# Side-chain swaps in an antibody Fv modelled against an ASCH domain-containing protein

Target, an ASCH domain-containing protein from Gammaproteobacteria (possibly a single domain of it): MNDAIISIKPKHVENILSGSKTVELRTRSINLPAGSRLWVYTTLPVGKVRLSMEIEFIEILPPKEIWKKHGKKICISKKEFDEYTKDRDVVSAIGLRNICPLDEDICLETMREYEENFQPPQFISRLYPERALYAAFYA

Starting antibody Fv: VH: EVQLVESGGGLVQPGGSLRLSCAASGFTSDVYVINWVRQAPGKGLEWVGFIFTTPTSDTTEYSTSVKGRFTISRDNSKNTLYLQMNSLRAEDTAVYYCARERRGFRLDFWGQGTLVTVSS VL: DIQMTQSPSSLSASVGDRVTITCRASSSINTVHWYQQKPGKAPKLLIYDTSKLQSGVPSRFSGSGSGTDYTLTISSLQPEDFATYYCQQFKKRRTTFGQGTKLEIK

Computed backbone of the complex, before any changes:
């Protein structure tokens, strides 16, 4: 099973939890297959893993194609989208499904008790079964 | 409805060996952590070690007092955990518990324990 | 290894008393858990992450602390609270317990 930790801003996490946002936009390739599970670190000021979710699809297309196809599901304004994708030939749309809120949020301090040098990823980091954090998220 | 039942305790001479079992059931995931904790008669709790199990791997850690002498393992069905104790010493005399670890080393469910007596 | 030293080692108290048990780490730690153990029984998780009550634990139990000094408080002692109490620390996938505090009826 392919697992990863992804960092997402609090506003976008709330939109995912409400069901309004079903596509996550990134300017860099994610390099994970559909079916992979993403553990969502909600960035400061929240600073916690609050949910996991599954990758439904990954599409790498020019920004105008992504907006046309997925714009409403990304939950950002056209202005924000244009600024975020400025100067990019392609961007990644990550389809999201099977949203699972955790029973108990996992704070950064708890994660560091498993992996002392853990830093939230700037983008995404693989969560291999051999990592101690794998136990924290599943156990 | 988590259940943990230890067995295999008994009397053994110093230098001998004994294998304890921990029958585990009611877990909702194939990924779990089981700890062994012991308690000498009239004494406090002492962590022995854990096994962290996934569908593809097992990882163990041991206290310094038992490392090299004790081995934690599981069967192929993943329903039973073992504590293999070798080169036993009088100070290994204790009730041995298995306990489920929740996130953050929270031992939130314990078996009833099994007594090991190491005596000549 | 981080040593956990509990104080007092034993304590006599009456029903209704406020009881405080302390746990001191040999070096700074981030959190502790507290366990209650009655004679002939396995330990029971009482408080985790320093101050959070495990499900089913009465609100008269509370925990606090940081760094090297942590406390468990029982605000109004009940007959069923006479037991031995242990603190637990963990760091780098290893754990140690305090030596225990026996709480006896006066």
């Amino acid at each position: 099973m392919n697992d990863a930790i992804i960092s997402i801003k609090p506003k976008h996490v709330e939109n995912i939890l409400s069901g309004s946002k079903t596509v996550e936009l990134r300017t860099r390739s994610i390099n994970l297959p559909a079916g992979s599970r993403l553990w969502v670190y909600t960035t400061l000021p929240v600073g916690k893993v609050r949910l996991s979710m599954e990758i439904e699809f990954i599409e790498i297309l020019p920004p105008k194609e992504i907006w046309k196809k997925h714009g409403k599901k990304i939950c950002i304004s056209k202005k924000e989208f244009d600024e975020y994708t400025k100067d990019r030939d392609v961007v990644s749309a990550i389809g999201l499904r099977n949203i699972c809120p955790l029973d108990e949020d996992i704070c950064l301090e708890t994660m560091r008790e498993y992996e002392e040098n853990f830093q939230p990823p700037q983008f995404i980091s693989r969560l291999y079964p051999e990592r101690a954090l794998y136990a924290a998220f599943y156990a | 409805e988590v259940q943990l039942v230890e067995s295999g305790g008994g009397l053994v001479q110093p230098g001998g060996s004994l294998r304890l079992s921990c029958a585990a059931s009611g877990f909702t995931s194939d990924v779990y952590v089981i700890n062994w904790v012991r308690q000498a008669p009239g004494k406090g709790l002492e962590w022995v070690g854990f096994i962290f199990t996934t569908p593809t791997s097992d990882t163990t850690e041991y206290s310094t007092s038992v490392k090299g002498r004790f081995t934690i393992s599981r069967d192929n069905s993943k329903n039973t955990l073992y504590l293999q104790m070798n080169s036993l010493r009088a100070e290994d005399t204790a009730v041995y518990y298995c306990a489920r670890e929740r996130r953050g080393f929270r031992l939130d469910f314990w078996g009833q324990g099994t007594l090991v007596t190491v005596s000549s | 290894d981080i040593q956990m030293t509990q104080s007092p080692s034993s304590l006599s108290a009456s029903v209704g008393d406020r009881v405080t048990i302390t746990c001191r780490a040999s070096s700074s730690i981030n959190t502790v858990h507290w366990y209650q153990q009655k004679p002939g029984k396995a330990p029971k998780l009482l408080i985790y992450d320093t101050s959070k009550l495990q499900s089913g634990v009465p609100s008269r139990f509370s925990g606090s602390g940081s760094g090297t000094d942590y406390t468990l408080t029982i605000s109004s002692l009940q007959p069923e609270d006479f037991a031995t109490y242990y603190c637990q620390q963990f760091k780098k996938r290893r754990t140690t317990f305090g030596q225990g505090t026996k709480l006896e009826i006066k």

The modelled site had an acidic part, made of target residues D103, E104, E109, E113 and E116, and a largely nonpolar and aromatic part, running from target P129 to A139. Target I106, T110 and Y114 were interspersed in the acidic stretch. Binder residues are prefixed HC (heavy chain) or LC (light chain), and unprefixed residues belong to the target. Numbering is sequential along each chain and follows no antibody scheme.

In the starting design, CDR-H1 and CDR-H2 lay against the region around Y134, while CDR-H3 reached I106, Y114 and A136. The light chain mostly faced the glutamates. Each trial applied one or two swaps to the template, meaning the best design up to that point. All structures and binding outcomes were predicted computationally, and none was measured.

Trial 1. HC R106L replaced a CDR-H3 arginine that only grazed E104. Predicted affinity was far lower, and the starting design remained the template. The variant could not be placed reliably on the target, so its contacts were unknown. Although the arginine had made little direct contact, its positive charge may have mattered beside this acidic loop, and leucine carries none.

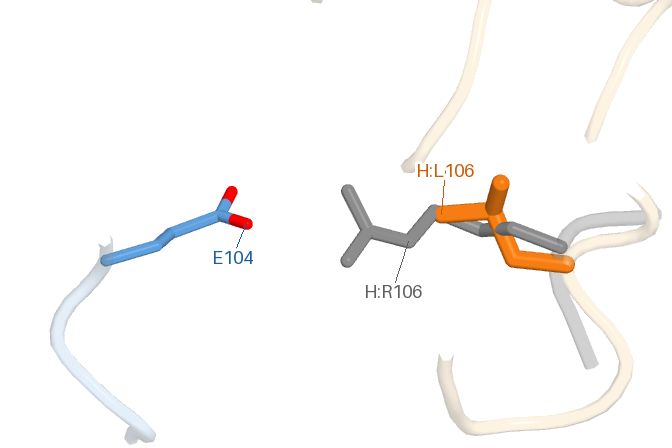
HC R106L near target E104, with the variant laid onto the template's pose and the old side chain in gray, the new one in orange and the target residue in blue. In every panel, a dashed line is a polar contact in that particular model; the description keeps to bonds found in a majority of the models.

Trial 2. HC R106Y put tyrosine in place of the same arginine at the edge of E104. This variant was also expected to be a much weaker binder, and it was set aside. No dependable binding pose emerged. Tyrosine is large and can donate a hydrogen bond, so the result suggested that neither property could stand in for the charge.

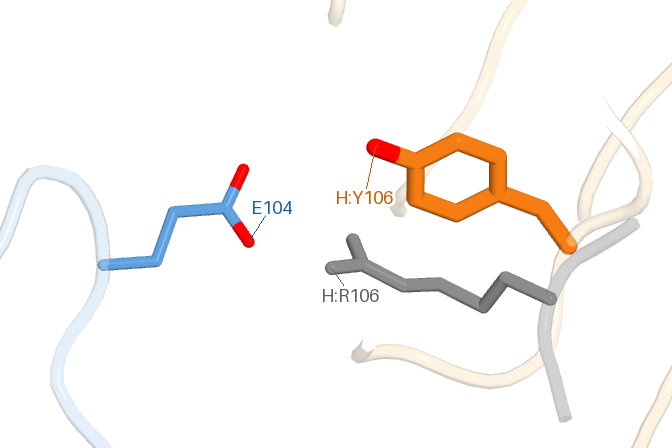
HC R106Y beside target E104.

Trial 3. HC V31T altered a CDR-H1 valine that rested against the rings of Y134 and Y138. Predicted affinity was lower, and the valine was kept. The modelled complex was too uncertain to show new contacts. Threonine has nearly the shape of valine but exchanges a methyl group for a hydroxyl, which probably suited this aromatic surface less well.

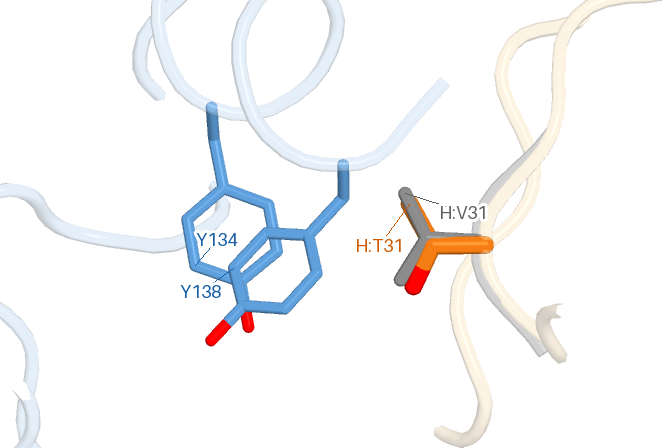
HC V31T, superimposed on the template's pose, with target Y134 and Y138.

Trial 4. In CDR-H2, HC T54L replaced a threonine that sat against P129 and Y134. The prediction was for much weaker binding, so the template did not change. The variant had no well-defined position on the target. Leucine is more hydrophobic, but it is also longer and branches farther from the backbone, and it may not have fitted the space that threonine occupied.

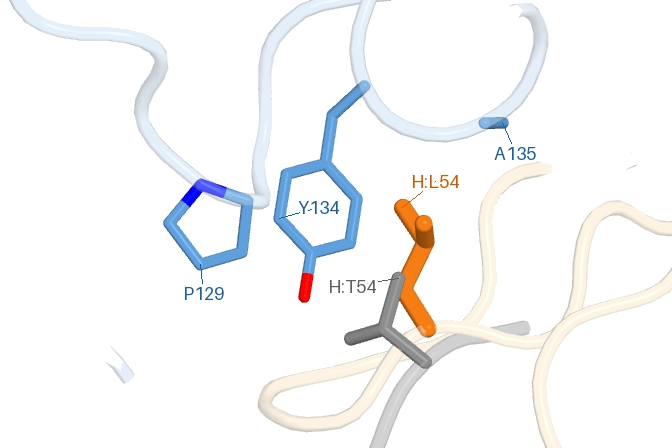
HC T54L with target P129, Y134 and A135.

Trial 5. HC T56N changed another CDR-H2 threonine, one in only marginal contact with P129. The variant was expected to be a weaker binder and was not carried forward. Its pose was unresolved, and so slight an original contact did not explain the loss. An effect on the shape of the loop was one possibility.

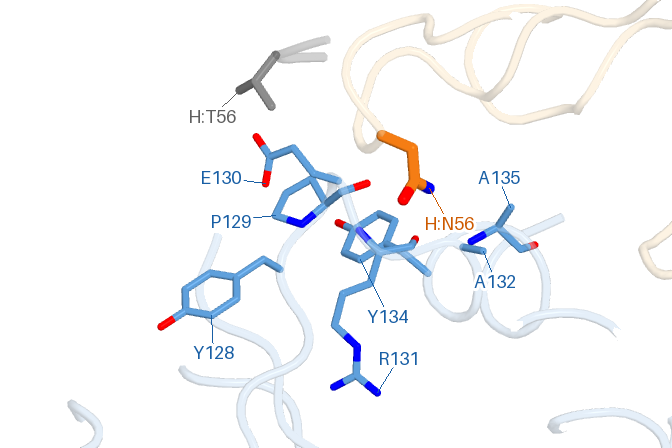
HC T56N, overlaid on the template's pose, with target Y128 to A132, Y134 and A135.

Trial 6. LC R93F exchanged a CDR-L3 arginine, which leaned on A132, for phenylalanine. Predicted affinity fell sharply, and the starting design stayed in place. There was no trustworthy model of the new interface. The swap removed a flexible, positively charged side chain near an acidic site, and a rigid neutral ring was presumably a poor substitute.

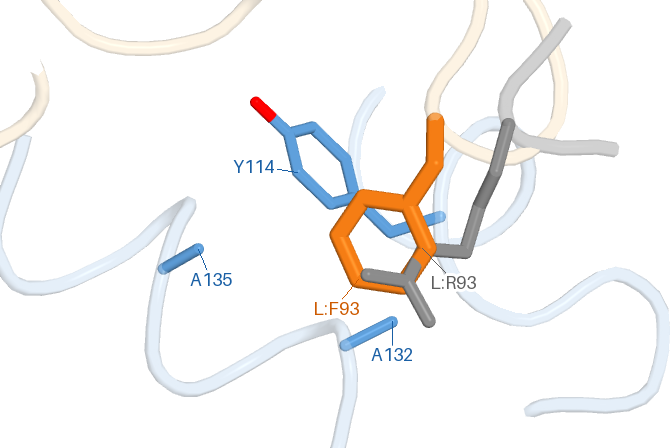
LC R93F with target Y114, A132 and A135.

Trial 7. HC G104A added a methyl group to a CDR-H3 glycine whose backbone was hydrogen-bonded to Y114. Predicted affinity was far higher, and this variant became the template. The alanine preserved the backbone bond. Nearby, HC R102 and HC R103 both gained contact with A139, while LC Y48 lost its hydrogen bond to E104. Alanine allows fewer backbone conformations than glycine, so it may have steadied CDR-H3 in a shape that brought these arginines against the target.

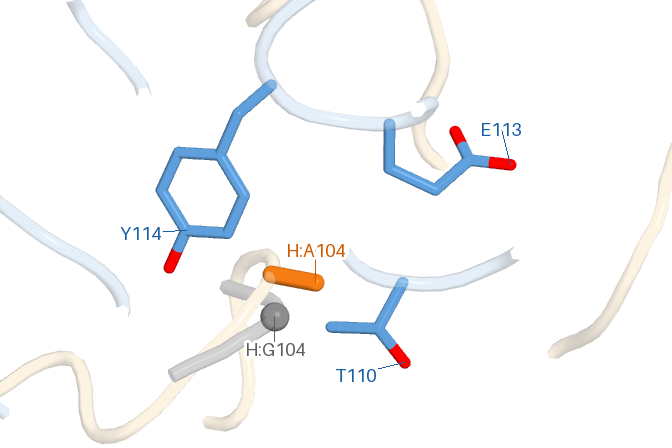
HC G104A with target T110, E113 and Y114.

Trial 8. LC T31N changed a CDR-L1 threonine that had no persistent contact with the target. The result was expected to be a stronger binder, and the swap joined HC G104A in the template. The asparagine formed a hydrogen bond to E109, and HC A104 now lay against E113. The amide of asparagine extends farther than the hydroxyl of threonine, which probably brought a hydrogen-bond donor within reach of the glutamate.

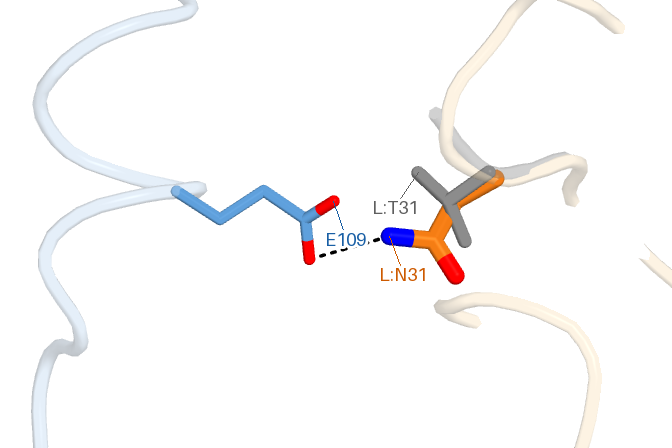
LC T31N beside target E109.

Trial 9. HC Y32S/LC F90M replaced a CDR-H1 tyrosine that made no lasting target contact and a CDR-L3 phenylalanine that touched E113. Predicted affinity rose, and both swaps were carried forward. HC S32 likewise stayed clear of the target, and LC M90 kept the contact with E113. The backbone of LC R93 gained a hydrogen bond to the backbone of E113. A flexible methionine may have let CDR-L3 settle closer, but neither swap was tested alone, so the gain could not be assigned to either.

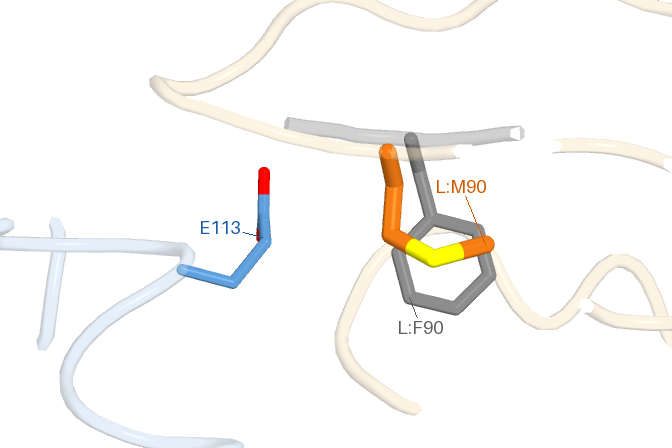
LC F90M beside target E113.

Trial 10. HC S29R/LC N30T changed a CDR-H1 serine that brushed Y138 and a CDR-L1 asparagine that rested on E109. Predicted affinity was essentially unchanged, and the template was retained. HC R29 lay along Y138 and hydrogen-bonded to the backbone of F137 and Y138, while LC T30 maintained the contact with E109. The new bonds may only have repaid the cost of ordering and desolvating a long side chain, or the two swaps may have offset each other.

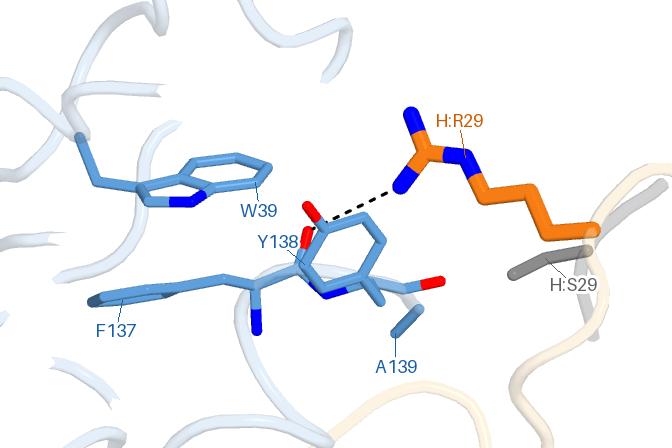
HC S29R with target W39, F137, Y138 and A139.

Trial 11. HC F52Y/HC A104Q altered the CDR-H2 phenylalanine that contacted Y134 and A135, together with the CDR-H3 alanine that touched E113 and bonded through its backbone to Y114. This variant was expected to be a weaker binder, and neither swap was adopted. HC Y52 hydrogen-bonded to the backbone of P129 and still met A135, but no longer Y134. HC Q104 kept the alanine's contacts and added packing against Y114. The light chain gained hydrogen bonds to E104 and E113, whereas HC T54 parted from Y134 and HC R102 lost a salt bridge to D103. These losses plausibly outweighed the new hydrogen bonds, although the share of each swap was unknown.

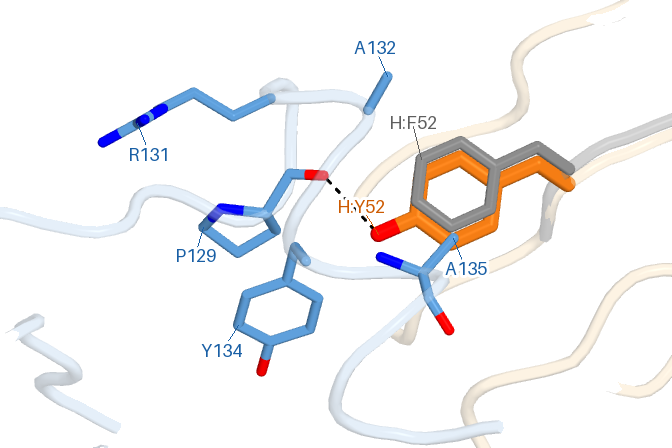
HC F52Y with target P129, R131, A132, Y134 and A135.

Trial 12. HC R106N replaced the CDR-H3 arginine that, in the current template, formed a salt bridge with E104. Predicted affinity was much lower, and the arginine stayed. The asparagine made no stable contact with the target. HC F52 and HC T54 both lost touch with Y134, although LC N30 gained a hydrogen bond to E113. Taken with the leucine and tyrosine variants, this pointed to a need for a long, positively charged side chain here.

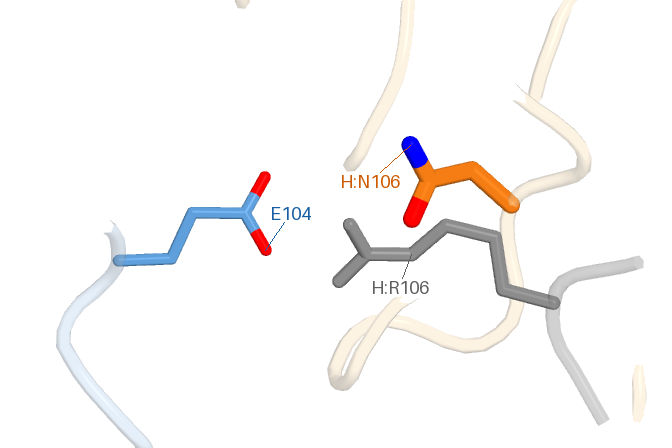
HC R106N beside target E104.

Trial 13. LC K92N/LC R93P changed adjacent CDR-L3 residues. The lysine had formed a salt bridge with E116, while the arginine by now lay against E113 and Y114 and held E113 through a salt bridge and backbone hydrogen bonding. A far weaker binder was predicted, and the template was kept. LC N92 hydrogen-bonded to the backbone of E113 and Y114 and rested on Y114, but LC P93 had no consistent target contact. LC K91 took over the pairing with E116, and HC V31 and HC T54 came away from Y134. Removing two positive charges was probably costly, and proline also lacks a backbone hydrogen-bond donor, but the effects of the two swaps could not be separated.

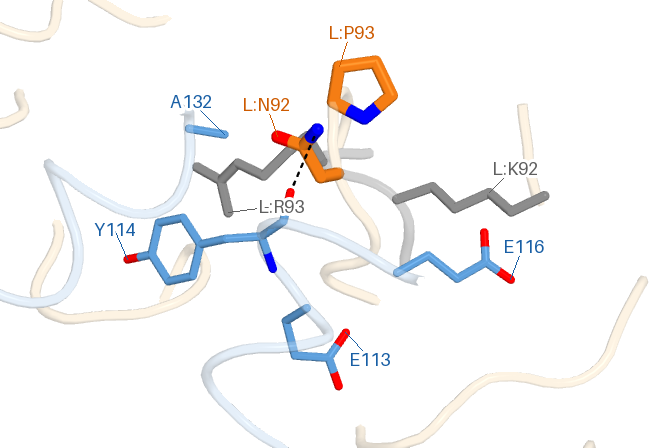
LC K92N/LC R93P with target E113, Y114, E116 and A132.

Trial 14. HC A104Y placed tyrosine where the CDR-H3 alanine had touched E113 and bonded through its backbone to Y114. Predicted affinity dropped steeply, and the alanine was retained. The tyrosine preserved these interactions, packed against Y114 and hydrogen-bonded to the backbone of E113. Elsewhere, HC R103 gained a salt bridge to D103, but HC F105 lost contact with E113 and LC N31 lost its bond to E109. The ring may have made its contacts by displacing its neighbours, a reading also consistent with the glutamine variant in trial 11.

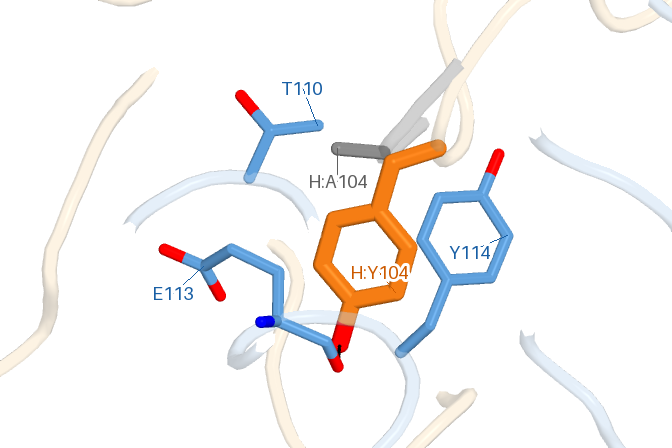
HC A104Y with target T110, E113 and Y114.

The best design overall was the template established in trial 9, which carried HC Y32S/HC G104A/LC T31N/LC F90M. Its predicted affinity was far higher than that of the starting design, and its interface was modelled with confidence.

Final Fv: VH: EVQLVESGGGLVQPGGSLRLSCAASGFTSDVSVINWVRQAPGKGLEWVGFIFTTPTSDTTEYSTSVKGRFTISRDNSKNTLYLQMNSLRAEDTAVYYCARERRAFRLDFWGQGTLVTVSS VL: DIQMTQSPSSLSASVGDRVTITCRASSSINNVHWYQQKPGKAPKLLIYDTSKLQSGVPSRFSGSGSGTDYTLTISSLQPEDFATYYCQQMKKRRTTFGQGTKLEIK

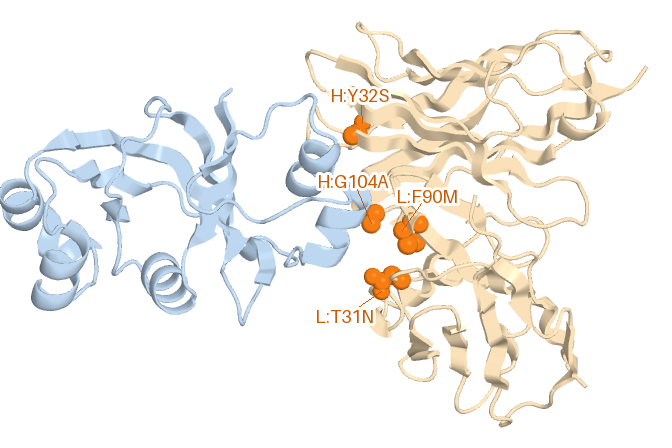
The whole final complex, with the target in pale blue, the binder in pale orange and the side chains that differ from the start as orange spheres.

The predictions favored a binder that met the acidic part of this target with long, positively charged side chains. HC R102 paired with D103, HC R106 with E104, LC R93 with E113 and LC K92 with E116. Every variant that removed HC R106 or LC R93 had far lower predicted affinity. HC R103, which was never varied, spanned I106, T110, A136 and A139. Beside it, the predictions preferred the small HC A104 to either glycine or a bulky ring, and they favored an amide at LC N31 to reach E109. HC S32 and LC M90 were supported only as a pair.

Around Y134, the predictions favored the close, largely nonpolar fit of HC V31, HC F52 and the compact HC T54, with HC T56 left in place, although HC F52 was never varied alone. They argued against adding polarity or bulk on that surface, neutralizing the basic residues that faced the glutamates, and placing a large side chain at HC position 104. Extra hydrogen bonds did not raise predicted affinity when they came at the expense of established packing and salt bridges.